# Design review: an antibody Fv against a DUF2158 domain-containing protein

## The starting design and how it sat

The starting design was an antibody Fv modelled against a DUF2158 domain-containing protein. Every structure and binding outcome here was predicted by computation, and none was measured.

Target sequence: MKAFHVRGIVWETDGKRPVLPAEAKVECESEDGIADALSDTFGWLVSGFAVVEEVEIGHSDESEQG

Starting design: VH: QVQLVQSGAEVKKPGSSVKVSCKASGGSIRSLDISWVRQAPGQGLEWMGWIIAIDGSTNYAQKFQGRVIITADESSNTAYMELNSLKSEDTAVYYCAKNLPVRTGGRSVTLPGVFDIWGQGTMVTVSS VL: DIVLTQTPLSLPVSLGDQASISCRSSQSLQYNPGNSFLHWYLQKPGQSPKLLIYKASNRFSGVPDRFSGSGSGTDFTLKISRVEAEDLGVYFCSQSVDDSSFTFGAGTKLELK

In silico complex, binder last:
């Protein structure tokens, strides 16, 4: 499990102007999950972002041991 | 579960500075985004700024830009808020708080500005 | 800055009453239909604020179902279906649209008649 700090999030808004974040912190297994996590949370598709930092975190073992 | 424990009350003179600590337990400070929010006596809540501890990135409210410094120290598992050039109007309780993570499908996104855990507060009194 | 206006500022109740608190935003907080960057906190006397509702209508973990949030865009409501003694205190709405300018309403004091 990793934490990703992402910036420059590009949202596919179909010409509408919703209020959406340009950066976020996302926890998932790999970069492959970042776009889906953002889309599931905010309801718009993501076509791009930049990863500023990634950190290995307490991972799924903490949730299992809890 | 993460807990946030703050340093004790302070009495300060105008023109001085204060540095309030916010120690995390039950988790690493590095995994947290810490905001500082203050409340003057009998008043509402005022957000001052935040730090994303994994890379030290900060955002400050415009009102406090140039007077506030927010830091995080992984080795002591503690975040700090320093407020400089104190005025009597800065008399308030100062809280640290962390952002809420929201899980979806085994992933999570941390919601900036949604505070699920707060410190107990630190009273700072500025008087001559 | 986004201004949040709460009404009423003081709400006297009897235990068991329904209570309703309004929060109005100076601009839209909506990011998609049914979801807005508007949140609710309760601050009991002598305590830190506690999260009740996030994204307009989502109850935070452990919050009783007598609390419900509704609204979208600029007009939001927190309802308490049957007020209990532990619900007394000051309720704040907040917005998180601009991550450099999070703001709060002035508060609504829920108190006994």
């Amino acid at each position: 499990m990793k934490a990703f700090h992402v910036r420059g999030i590009v949202w596919e808004t179909d010409g509408k102007r919703p209020v959406l974040p340009a950066e976020a912190k996302v926890e998932c297994e790999s970069e492959d999950g970042i776009a889906d996590a953002l889309s599931d949370t905010f309801g718009w598709l993501v076509s791009g972002f930049a990863v500023v930092e990634e950190v290995e975190i307490g991972h799924s073992d903490e949730s299992e041991q809890g | 579960q993460v807990q946030l424990v703050q340093s004790g009350a302070e009495v300060k003179k105008p023109g001085s500075s204060v540095k309030v600590s916010c120690k995390a337990s039950g988790g690493s400070i590095r995994s947290l985004d810490i905001s500082w929010v203050r409340q003057a006596p009998g008043q509402g809540l005022e957000w001052m700024g935040w730090i994303i501890a994994i890379d030290g990135s900060t955002n400050y409210a415009q009102k406090f830009q140039g007077r506030v410094i927010i830091t995080a120290d992984e080795s002591s598992n503690t975040a700090y808020m320093e407020l400089n050039s104190l005025k009597s109007e800065d008399t308030a309780v100062y809280y640290c708080a962390k952002n809420l993570p929201v899980r979806t499908g085994g992933r999570s996104v941390t919601l900036p500005g949604v505070f699920d855990i707060w410190g107990q507060g630190t009273m700072v009194t500025v008087s001559s | 800055d986004i201004v949040l206006t709460q009404t009423p500022l003081s709400l006297p109740v009897s235990l068991g009453d329904q209570a309703s608190i309004s929060c109005r935003s100076s601009q839209s907080l909506q990011y998609n239909p049914g979801n807005s960057f508007l949140h609710w906190y309760l601050q009991k006397p002598g305590q830190s604020p506690k999260l009740l509702i996030y994204k307009a209508s989502n109850r935070f973990s452990g919050v009783p179902d007598r609390f419900s949030g509704s609204g979208s865009g600029t007009d939001f409501t927190l309802k308490i279906s049957r007020v209990e003694a532990e619900d007394l205190g000051v309720y704040f709405c907040s917005q998180s649209v601009d991550d450099s300018s999070f703001t709060f309403g002035a508060g609504t004091k829920l108190e006994l008649k």

Numbering runs sequentially along each chain. The heavy-chain CDR3 lay along a target strand, where heavy-chain Ser108 and Thr110 made backbone hydrogen bonds with target Glu27 and Lys25. Between them, heavy-chain Val109 reached into a hydrophobic patch between that strand and a helix. Heavy-chain Asp33 formed a salt bridge with target Lys25, while the heavy-chain CDR2 covered target His5, Glu53 and Val55. The light-chain CDR1 met the end of the helix and nearby loops, around target Val19, Phe42 and Trp44.

Each round mutated the baseline, meaning the best design up to that point.

## The heavy-chain loops against the strands and helix

Round 1 made heavy-chain I54Y/S108K/V109I. Ile54 had rested on target Lys25 and Val55, Ser108 had paired with target Glu27, and Val109 had nestled among target Val26, Ala37, Leu38, Thr41 and Phe42. The prediction was that these mutations greatly weakened binding, and they were dropped. The variant could not be placed reliably. Larger side chains may have crowded positions 54 and 109, but no single mutation could be blamed.

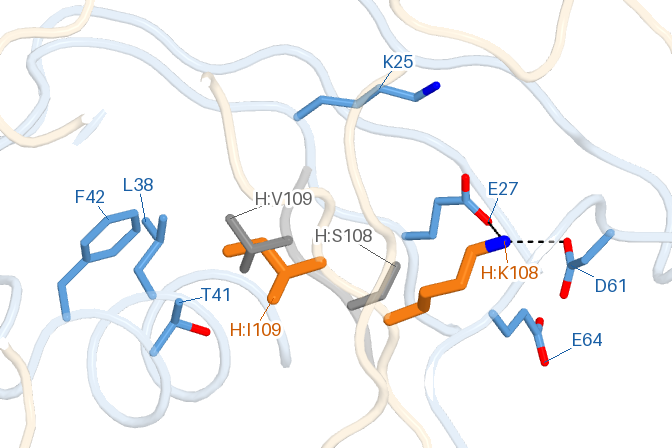
Heavy-chain S108K/V109I near target Lys25, Glu27, Leu38 and Phe42, with old side chains gray, new ones orange and target residues blue. Only one of the repeated predictions is pictured each time, with dashes for its possible hydrogen bonds; some don't hold up in repeat predictions, and the text doesn't count them.

Round 2 combined heavy-chain R107H/S108R with light-chain N32Y. Arg107 had lain against target Cys28, Gly33 and Ala37, next to the Ser108 backbone pairing. Asn32 had bonded to the backbone of target Phe42 and touched target Trp44. Relative to the baseline, the predicted interaction was much weaker, so nothing was kept. No dependable pose emerged. One possibility was that tyrosine was too bulky for the turn following the target helix.

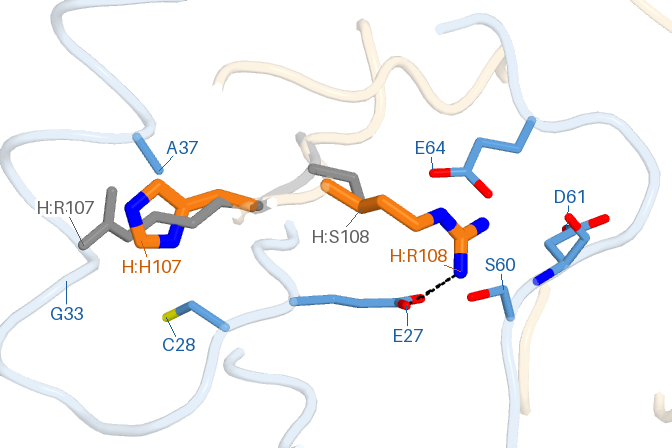
Heavy-chain R107H/S108R with target Glu27, Cys28, Gly33 and Ala37.

Round 3 made heavy-chain L32Y/S57K. Leu32 had only grazed target Lys25, and Ser57 had hydrogen-bonded to target Arg7. The variant showed a large loss in computed affinity and was set aside. Its position on the target was uncertain. The new lysine may have repelled target Arg7, or the tyrosine may have distorted its own loop.

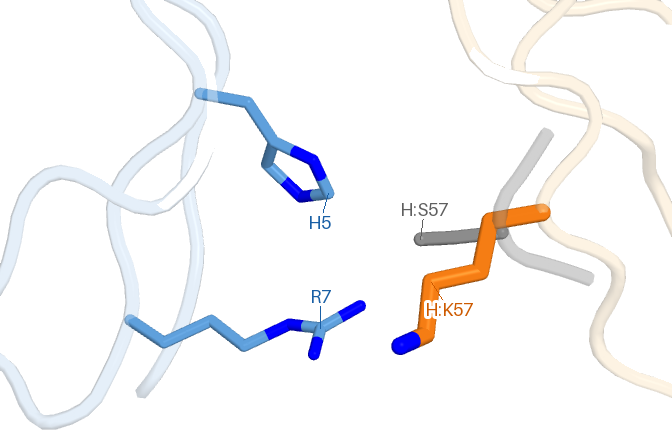
Heavy-chain S57K with target His5 and Arg7.

## The light-chain CDR1 and the neighbouring strand

Round 4 made light-chain N32S alone, replacing the asparagine that contacted target Phe42 and Trp44. In terms of predicted binding, this was an improvement, and it became the baseline. Ser32 only brushed those two residues, while heavy-chain Ile54 gained a contact with target Ala3. The local contacts did not explain the gain, although a smaller side chain may have let the Fv settle more comfortably.

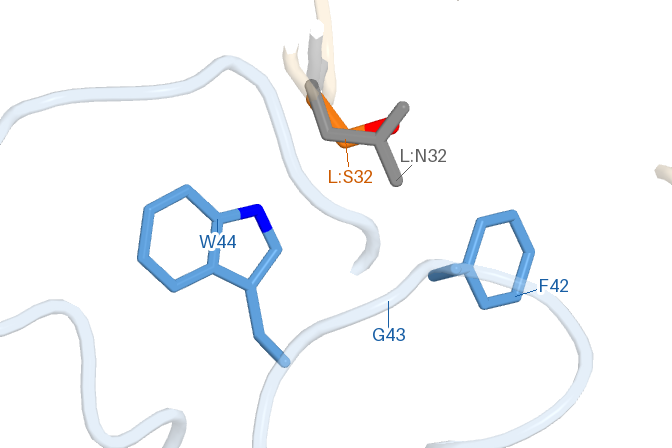
Light-chain N32S beside target Phe42, Gly43 and Trp44.

Round 5 paired heavy-chain P112F with light-chain F37N. Pro112 had made no consistent target contact, and Phe37 had leaned on target Val19 and Phe42. The pair was predicted to strengthen binding, and both mutations were carried forward.

Heavy-chain Phe112 now covered target Glu23, Ala24 and Lys25, and light-chain Asn37 bonded to the backbone of target Val19. Heavy-chain Trp50 also reached target Glu23, while heavy-chain Val109 lost target Phe42. An aromatic ring filling unused space over the strand was a plausible cause, but neither mutation was tested alone.

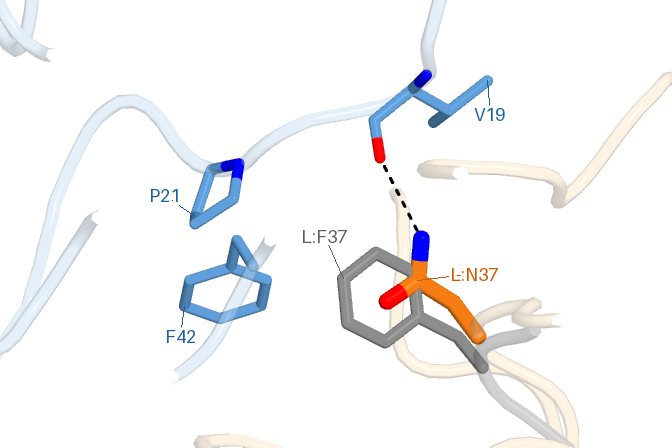
Light-chain F37N with target Val19, Pro21 and Phe42.

## Around target Lys25 and Val55

Round 6 made heavy-chain D33I, replacing the aspartate that touched target Lys25 and formed a salt bridge with it. Against the baseline, the modelled interaction was far weaker, so Asp33 stayed. The variant had no trustworthy pose. Isoleucine cannot offset a lysine's charge, which suggested that the salt bridge anchored the interface.

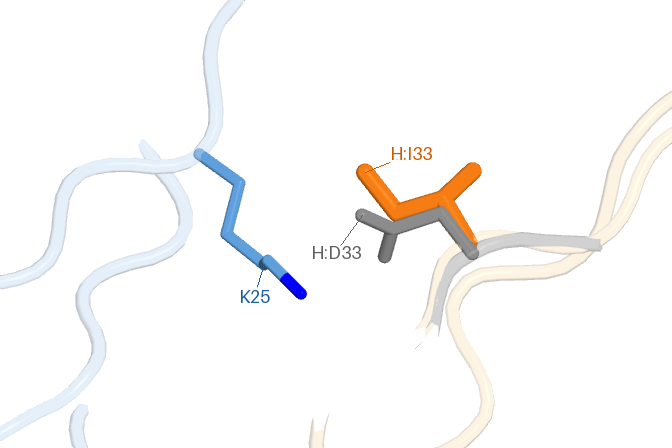
Heavy-chain D33I beside target Lys25, with the variant laid onto the earlier design's pose.

Round 7 made heavy-chain I54R, where isoleucine had sat against target Ala3 and Val55. Predicted affinity fell steeply, and the mutation was discarded. Arg54 kept target Val55 but lost target Ala3, and heavy-chain Phe112 came off target Lys25. Heavy-chain Arg107 gained a bond to the backbone of target Gly33, and heavy-chain Val109 touched target Val26. Despite those additions, a long, charged side chain probably suited the small hydrophobic patch poorly.

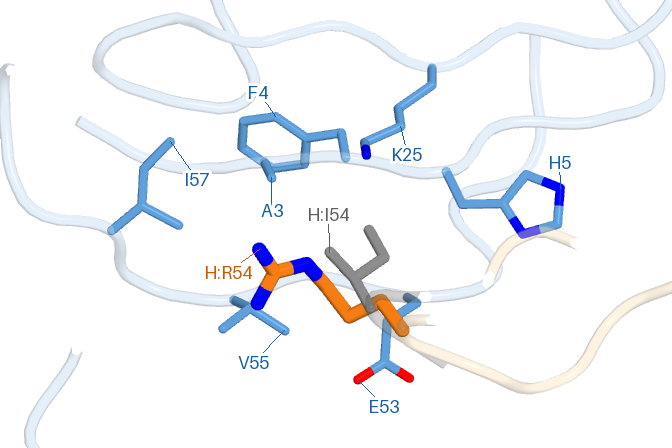
Heavy-chain I54R among target Ala3, His5, Lys25 and Val55.

Round 8 combined heavy-chain D33S/S108A with light-chain Y31E. Asp33 and Ser108 had engaged target Lys25 and Glu27, respectively. Tyr31 had covered target Leu20 and Phe42, with its backbone bonded to target Trp44. For predicted binding, this was a long step backward, and the baseline stood. No reliable arrangement was found. Losing the salt bridge may have been enough, as in round 6, though glutamate also seemed a poor match for hydrophobic side chains and backbone carbonyls.

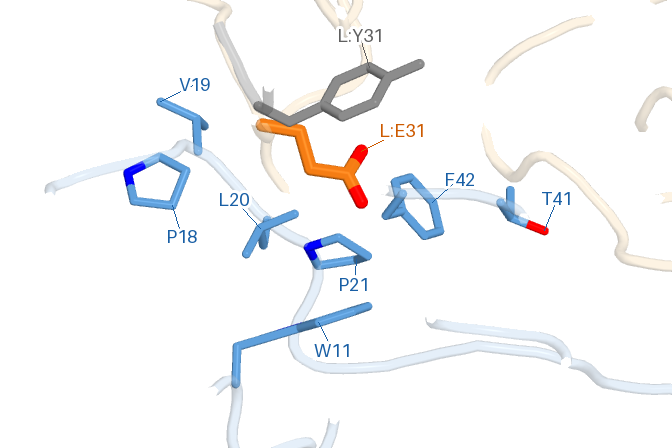
Light-chain Y31E, laid onto the earlier design's pose, near target Val19, Leu20 and Phe42.

## The CDR1 edges and the heavy-chain CDR3

Round 9 made light-chain S28M, at a serine that had just skimmed target Val19. Binding was predicted to be about unchanged, and the mutation was not adopted. Met28 found no lasting partner, consistent with a peripheral position. Heavy-chain Val109 gained target Val26 and Phe42, and light-chain Ser32 bonded to the latter's backbone, but hydrogen bonds to target Val19 and Lys25 were lost.

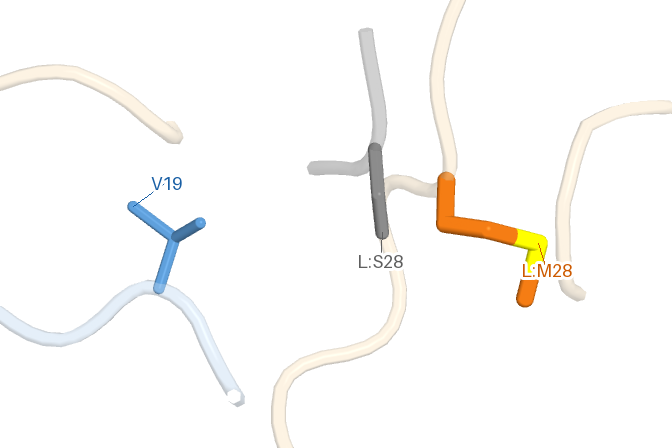
Light-chain S28M beside target Val19.

Round 10 made heavy-chain R107H/S108I. Arg107 had touched target Cys28, Gly33 and Ala37, and Ser108 had paired with target Glu27. The computed interaction was neither clearly stronger nor weaker, so the baseline remained.

His107 kept the same partners, while Ile108 preserved the backbone bond and added packing against target Glu27 and Ser63. Heavy-chain Leu100, Pro101 and Arg103 picked up Glu64 in the target's tail, without evident benefit. Because the strand pairing used backbone atoms, it could apparently survive some side-chain changes. The result also made R107H a less likely cause of the loss in round 2.

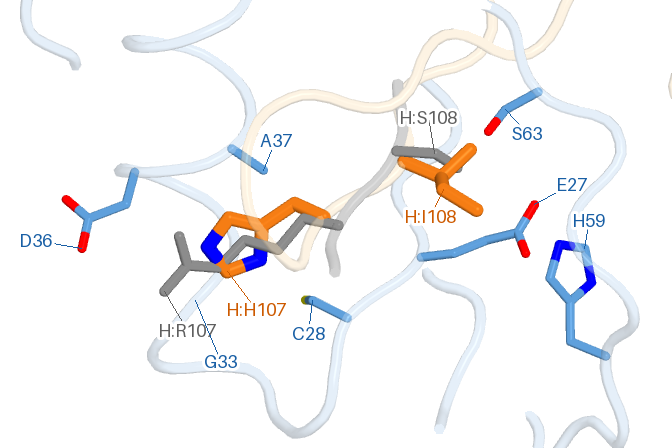
Heavy-chain R107H/S108I with target Glu27, Cys28, Gly33, Ala37 and Ser63.

Round 11 made heavy-chain L32P, at the leucine lying at the fringe of target Lys25. The variant showed essentially no change in predicted affinity and was not kept. Pro32 had no stable target contact. Heavy-chain Ile54 gained target Phe4, while the light chain lost contacts with target Val19 and Leu20. Heavy-chain Asp33 lost its packing against target Lys25 but retained the salt bridge, perhaps the more important part of that interaction.

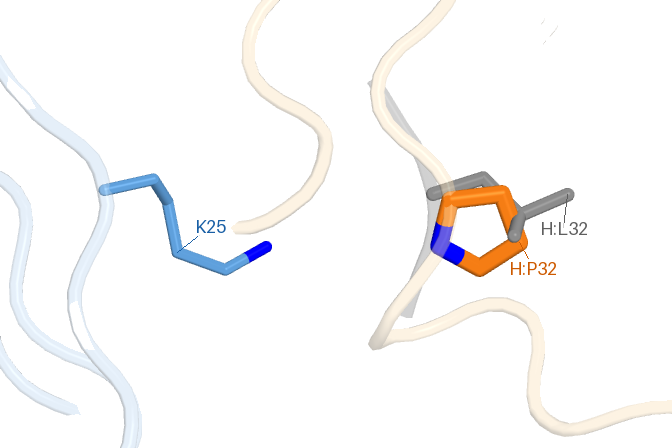
Heavy-chain L32P near target Lys25.

Round 12 made heavy-chain R30T/R103K. Arg30 had lightly touched target Val55, and Arg103 had no regular partner. In terms of modelled binding, this was neither a gain nor a loss, and both arginines stayed. Neither replacement engaged the target, which probably explained the tolerance. Heavy-chain Val109 gained target Val26, while contacts from heavy-chain Ser31 to target Lys25 and from the light chain to target Val19 and Leu20 lapsed.

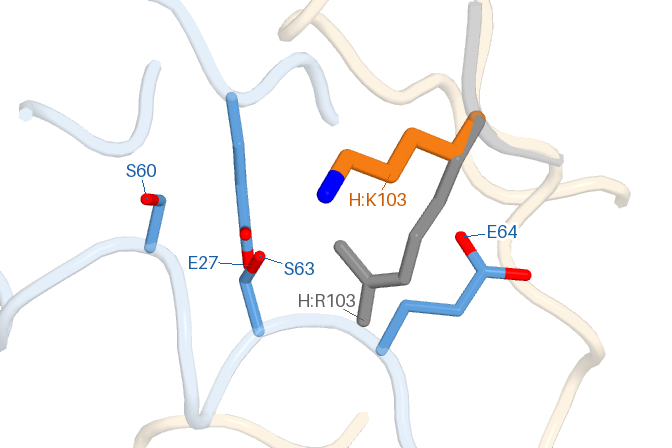
Heavy-chain R103K with target Glu27, Ser60, Ser63 and Glu64.

Round 13 made heavy-chain R103K alone, at the same unengaged arginine. The prediction again left binding about where it was, and the baseline held. Lys103 kept the positive charge and likewise made no steady contact. The surrounding shifts matched round 12, except that heavy-chain Arg30 settled against target Val55. Together, the two rounds suggested that this Arg30 contact contributed little.

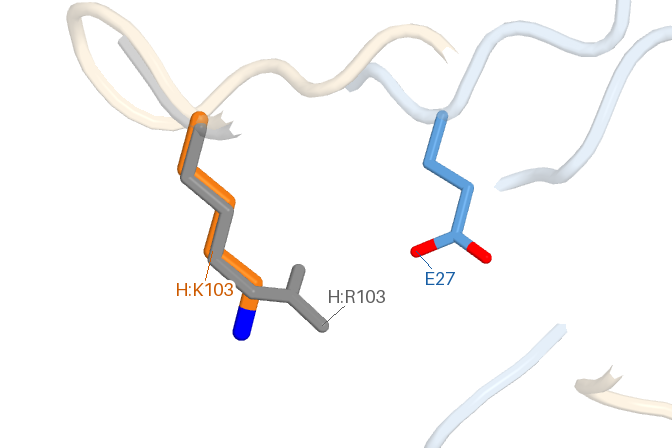
Heavy-chain R103K with target Glu27.

## The hydrophobic surfaces at target Val55 and Phe42

Round 14 made heavy-chain I54G/P101S. Ile54 had covered target Ala3 and Val55, whereas Pro101 had no persistent contact. Relative to the baseline, the predicted interaction was weaker, and the pair was dropped.

Gly54 scarcely reached target Val55. Ser101 hydrogen-bonded to target Glu62, heavy-chain Val102 met target Gln65, and light-chain Tyr31 met target Val19. The likeliest reading was that contacts with a presumably mobile tail could not replace the lost hydrophobic packing, though removing the proline may also have loosened the CDR3.

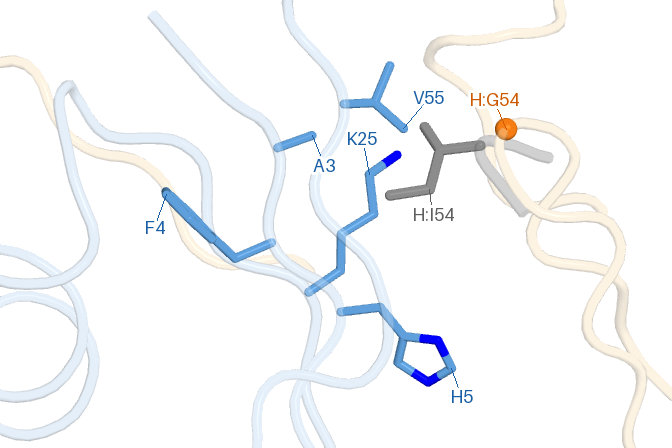
Heavy-chain I54G with target Ala3, Phe4, His5 and Val55.

Round 15 paired heavy-chain T110P with light-chain S32T. Thr110 had lain against target Lys25 and bonded to it backbone to backbone, and Ser32 had made glancing contact with target Phe42 and Trp44. The variant suffered a large loss in computed affinity and was not carried forward. Its pose was unresolved. Proline lacks a backbone amide hydrogen and could have broken the strand pairing, although crowding by the branched threonine could not be excluded.

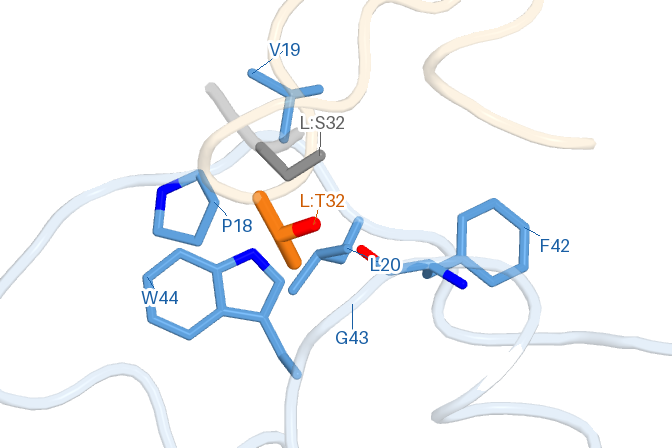
Light-chain S32T, laid onto the earlier design's pose, near target Phe42, Gly43 and Trp44.

Round 16 made heavy-chain S108D/L111R. Ser108 had paired with target Glu27, and Leu111 had rested on target Phe42. In predicted binding, this was a major setback, leaving the baseline in place. The complex could not be modelled with confidence. Aspartate may have repelled target Glu27, and arginine may have forced a charge against a hydrophobic surface.

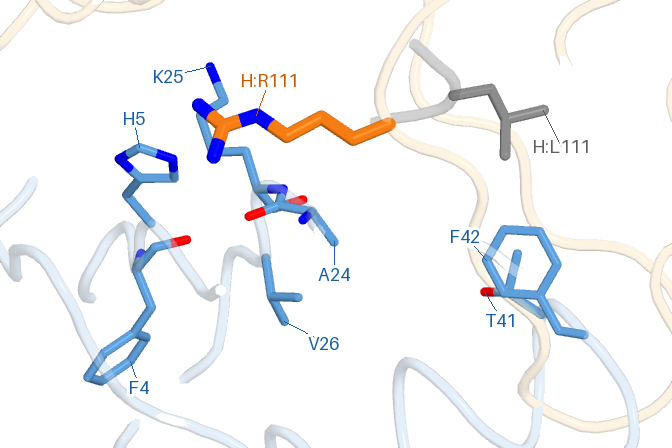
Heavy-chain L111R, laid onto the earlier design's pose, near target Ala24, Val26, Thr41 and Phe42.

Round 17 combined heavy-chain A53S with light-chain Y31R/N37F. Ala53 had no consistent contact, Tyr31 had engaged target Leu20, Phe42 and Trp44, and Asn37 had bonded to the backbone of target Val19. The combination was predicted to strengthen binding and became the baseline.

Light-chain Arg31 bonded to the backbone of target Val19 while keeping target Phe42 and Trp44, and the restored light-chain Phe37 lay against target Phe42. Heavy-chain Ser53 stayed unengaged, but heavy-chain Ile52, Ile54 and Val109 gained target Lys25, Phe4 and Val26, respectively. Backbone bonds from heavy-chain Ser31 and light-chain Gln30 were lost. Arginine may have taken over the asparagine's polar role while phenylalanine restored packing, but the individual contributions were not separated.

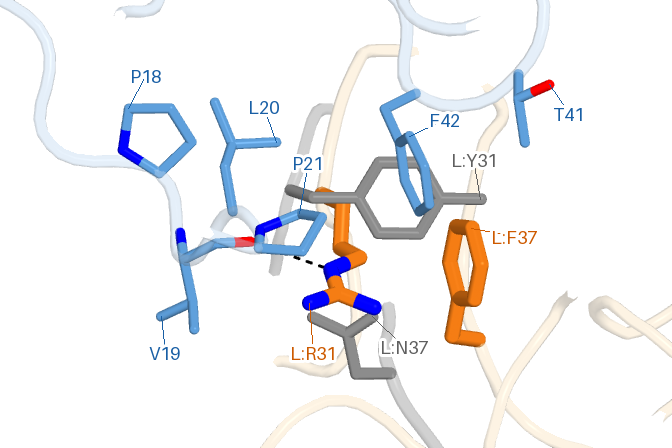
Light-chain Y31R/N37F with target Val19, Leu20, Thr41 and Phe42.

## The whole interface

The round 17 design was the best overall, with a confidently modelled interface and far better predicted binding than the start. It carried heavy-chain A53S/P112F and light-chain Y31R/N32S, with light-chain position 37 back at phenylalanine.

Final design: VH: QVQLVQSGAEVKKPGSSVKVSCKASGGSIRSLDISWVRQAPGQGLEWMGWIISIDGSTNYAQKFQGRVIITADESSNTAYMELNSLKSEDTAVYYCAKNLPVRTGGRSVTLFGVFDIWGQGTMVTVSS VL: DIVLTQTPLSLPVSLGDQASISCRSSQSLQRSPGNSFLHWYLQKPGQSPKLLIYKASNRFSGVPDRFSGSGSGTDFTLKISRVEAEDLGVYFCSQSVDDSSFTFGAGTKLELK

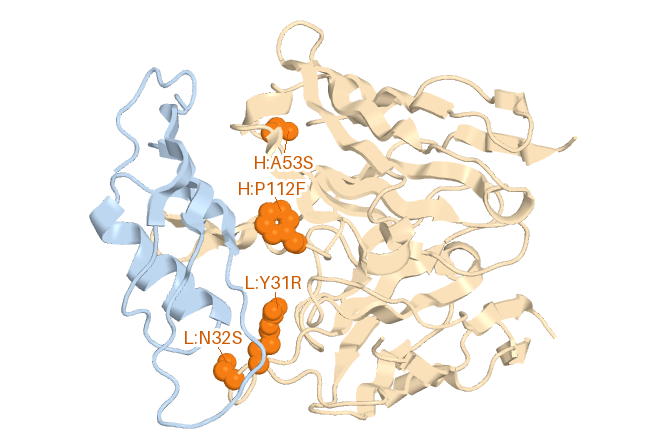
The final complex, with the target pale blue, the binder pale orange and side chains that differ from the start shown as orange spheres.

Along the target strand, the predictions favored an acidic heavy-chain Asp33 opposite target Lys25 and intact backbone pairing at heavy-chain positions 108 and 110. The best design surrounded these with hydrophobic heavy-chain residues: Val109 against the target helix, Ile54 on target Ala3, Phe4 and Val55, and Phe112 over target Lys25. Around target Phe42, the favored light-chain arrangement was a small Ser32, an aromatic Phe37 and an Arg31 able to bond to the target backbone. Single mutations supported heavy-chain Asp33 and Ile54 and light-chain Ser32, while the other preferences rested on combinations and modelled contacts.

The predictions argued against removing the salt bridge or putting arginine at heavy-chain position 54. Less directly, they disfavored heavy-chain glycine at 54, charged residues at 108, proline at 110 and arginine at 111, along with light-chain glutamate at 31 and larger side chains at 32. Peripheral substitutions and added contacts with the target's tail brought no predicted gain.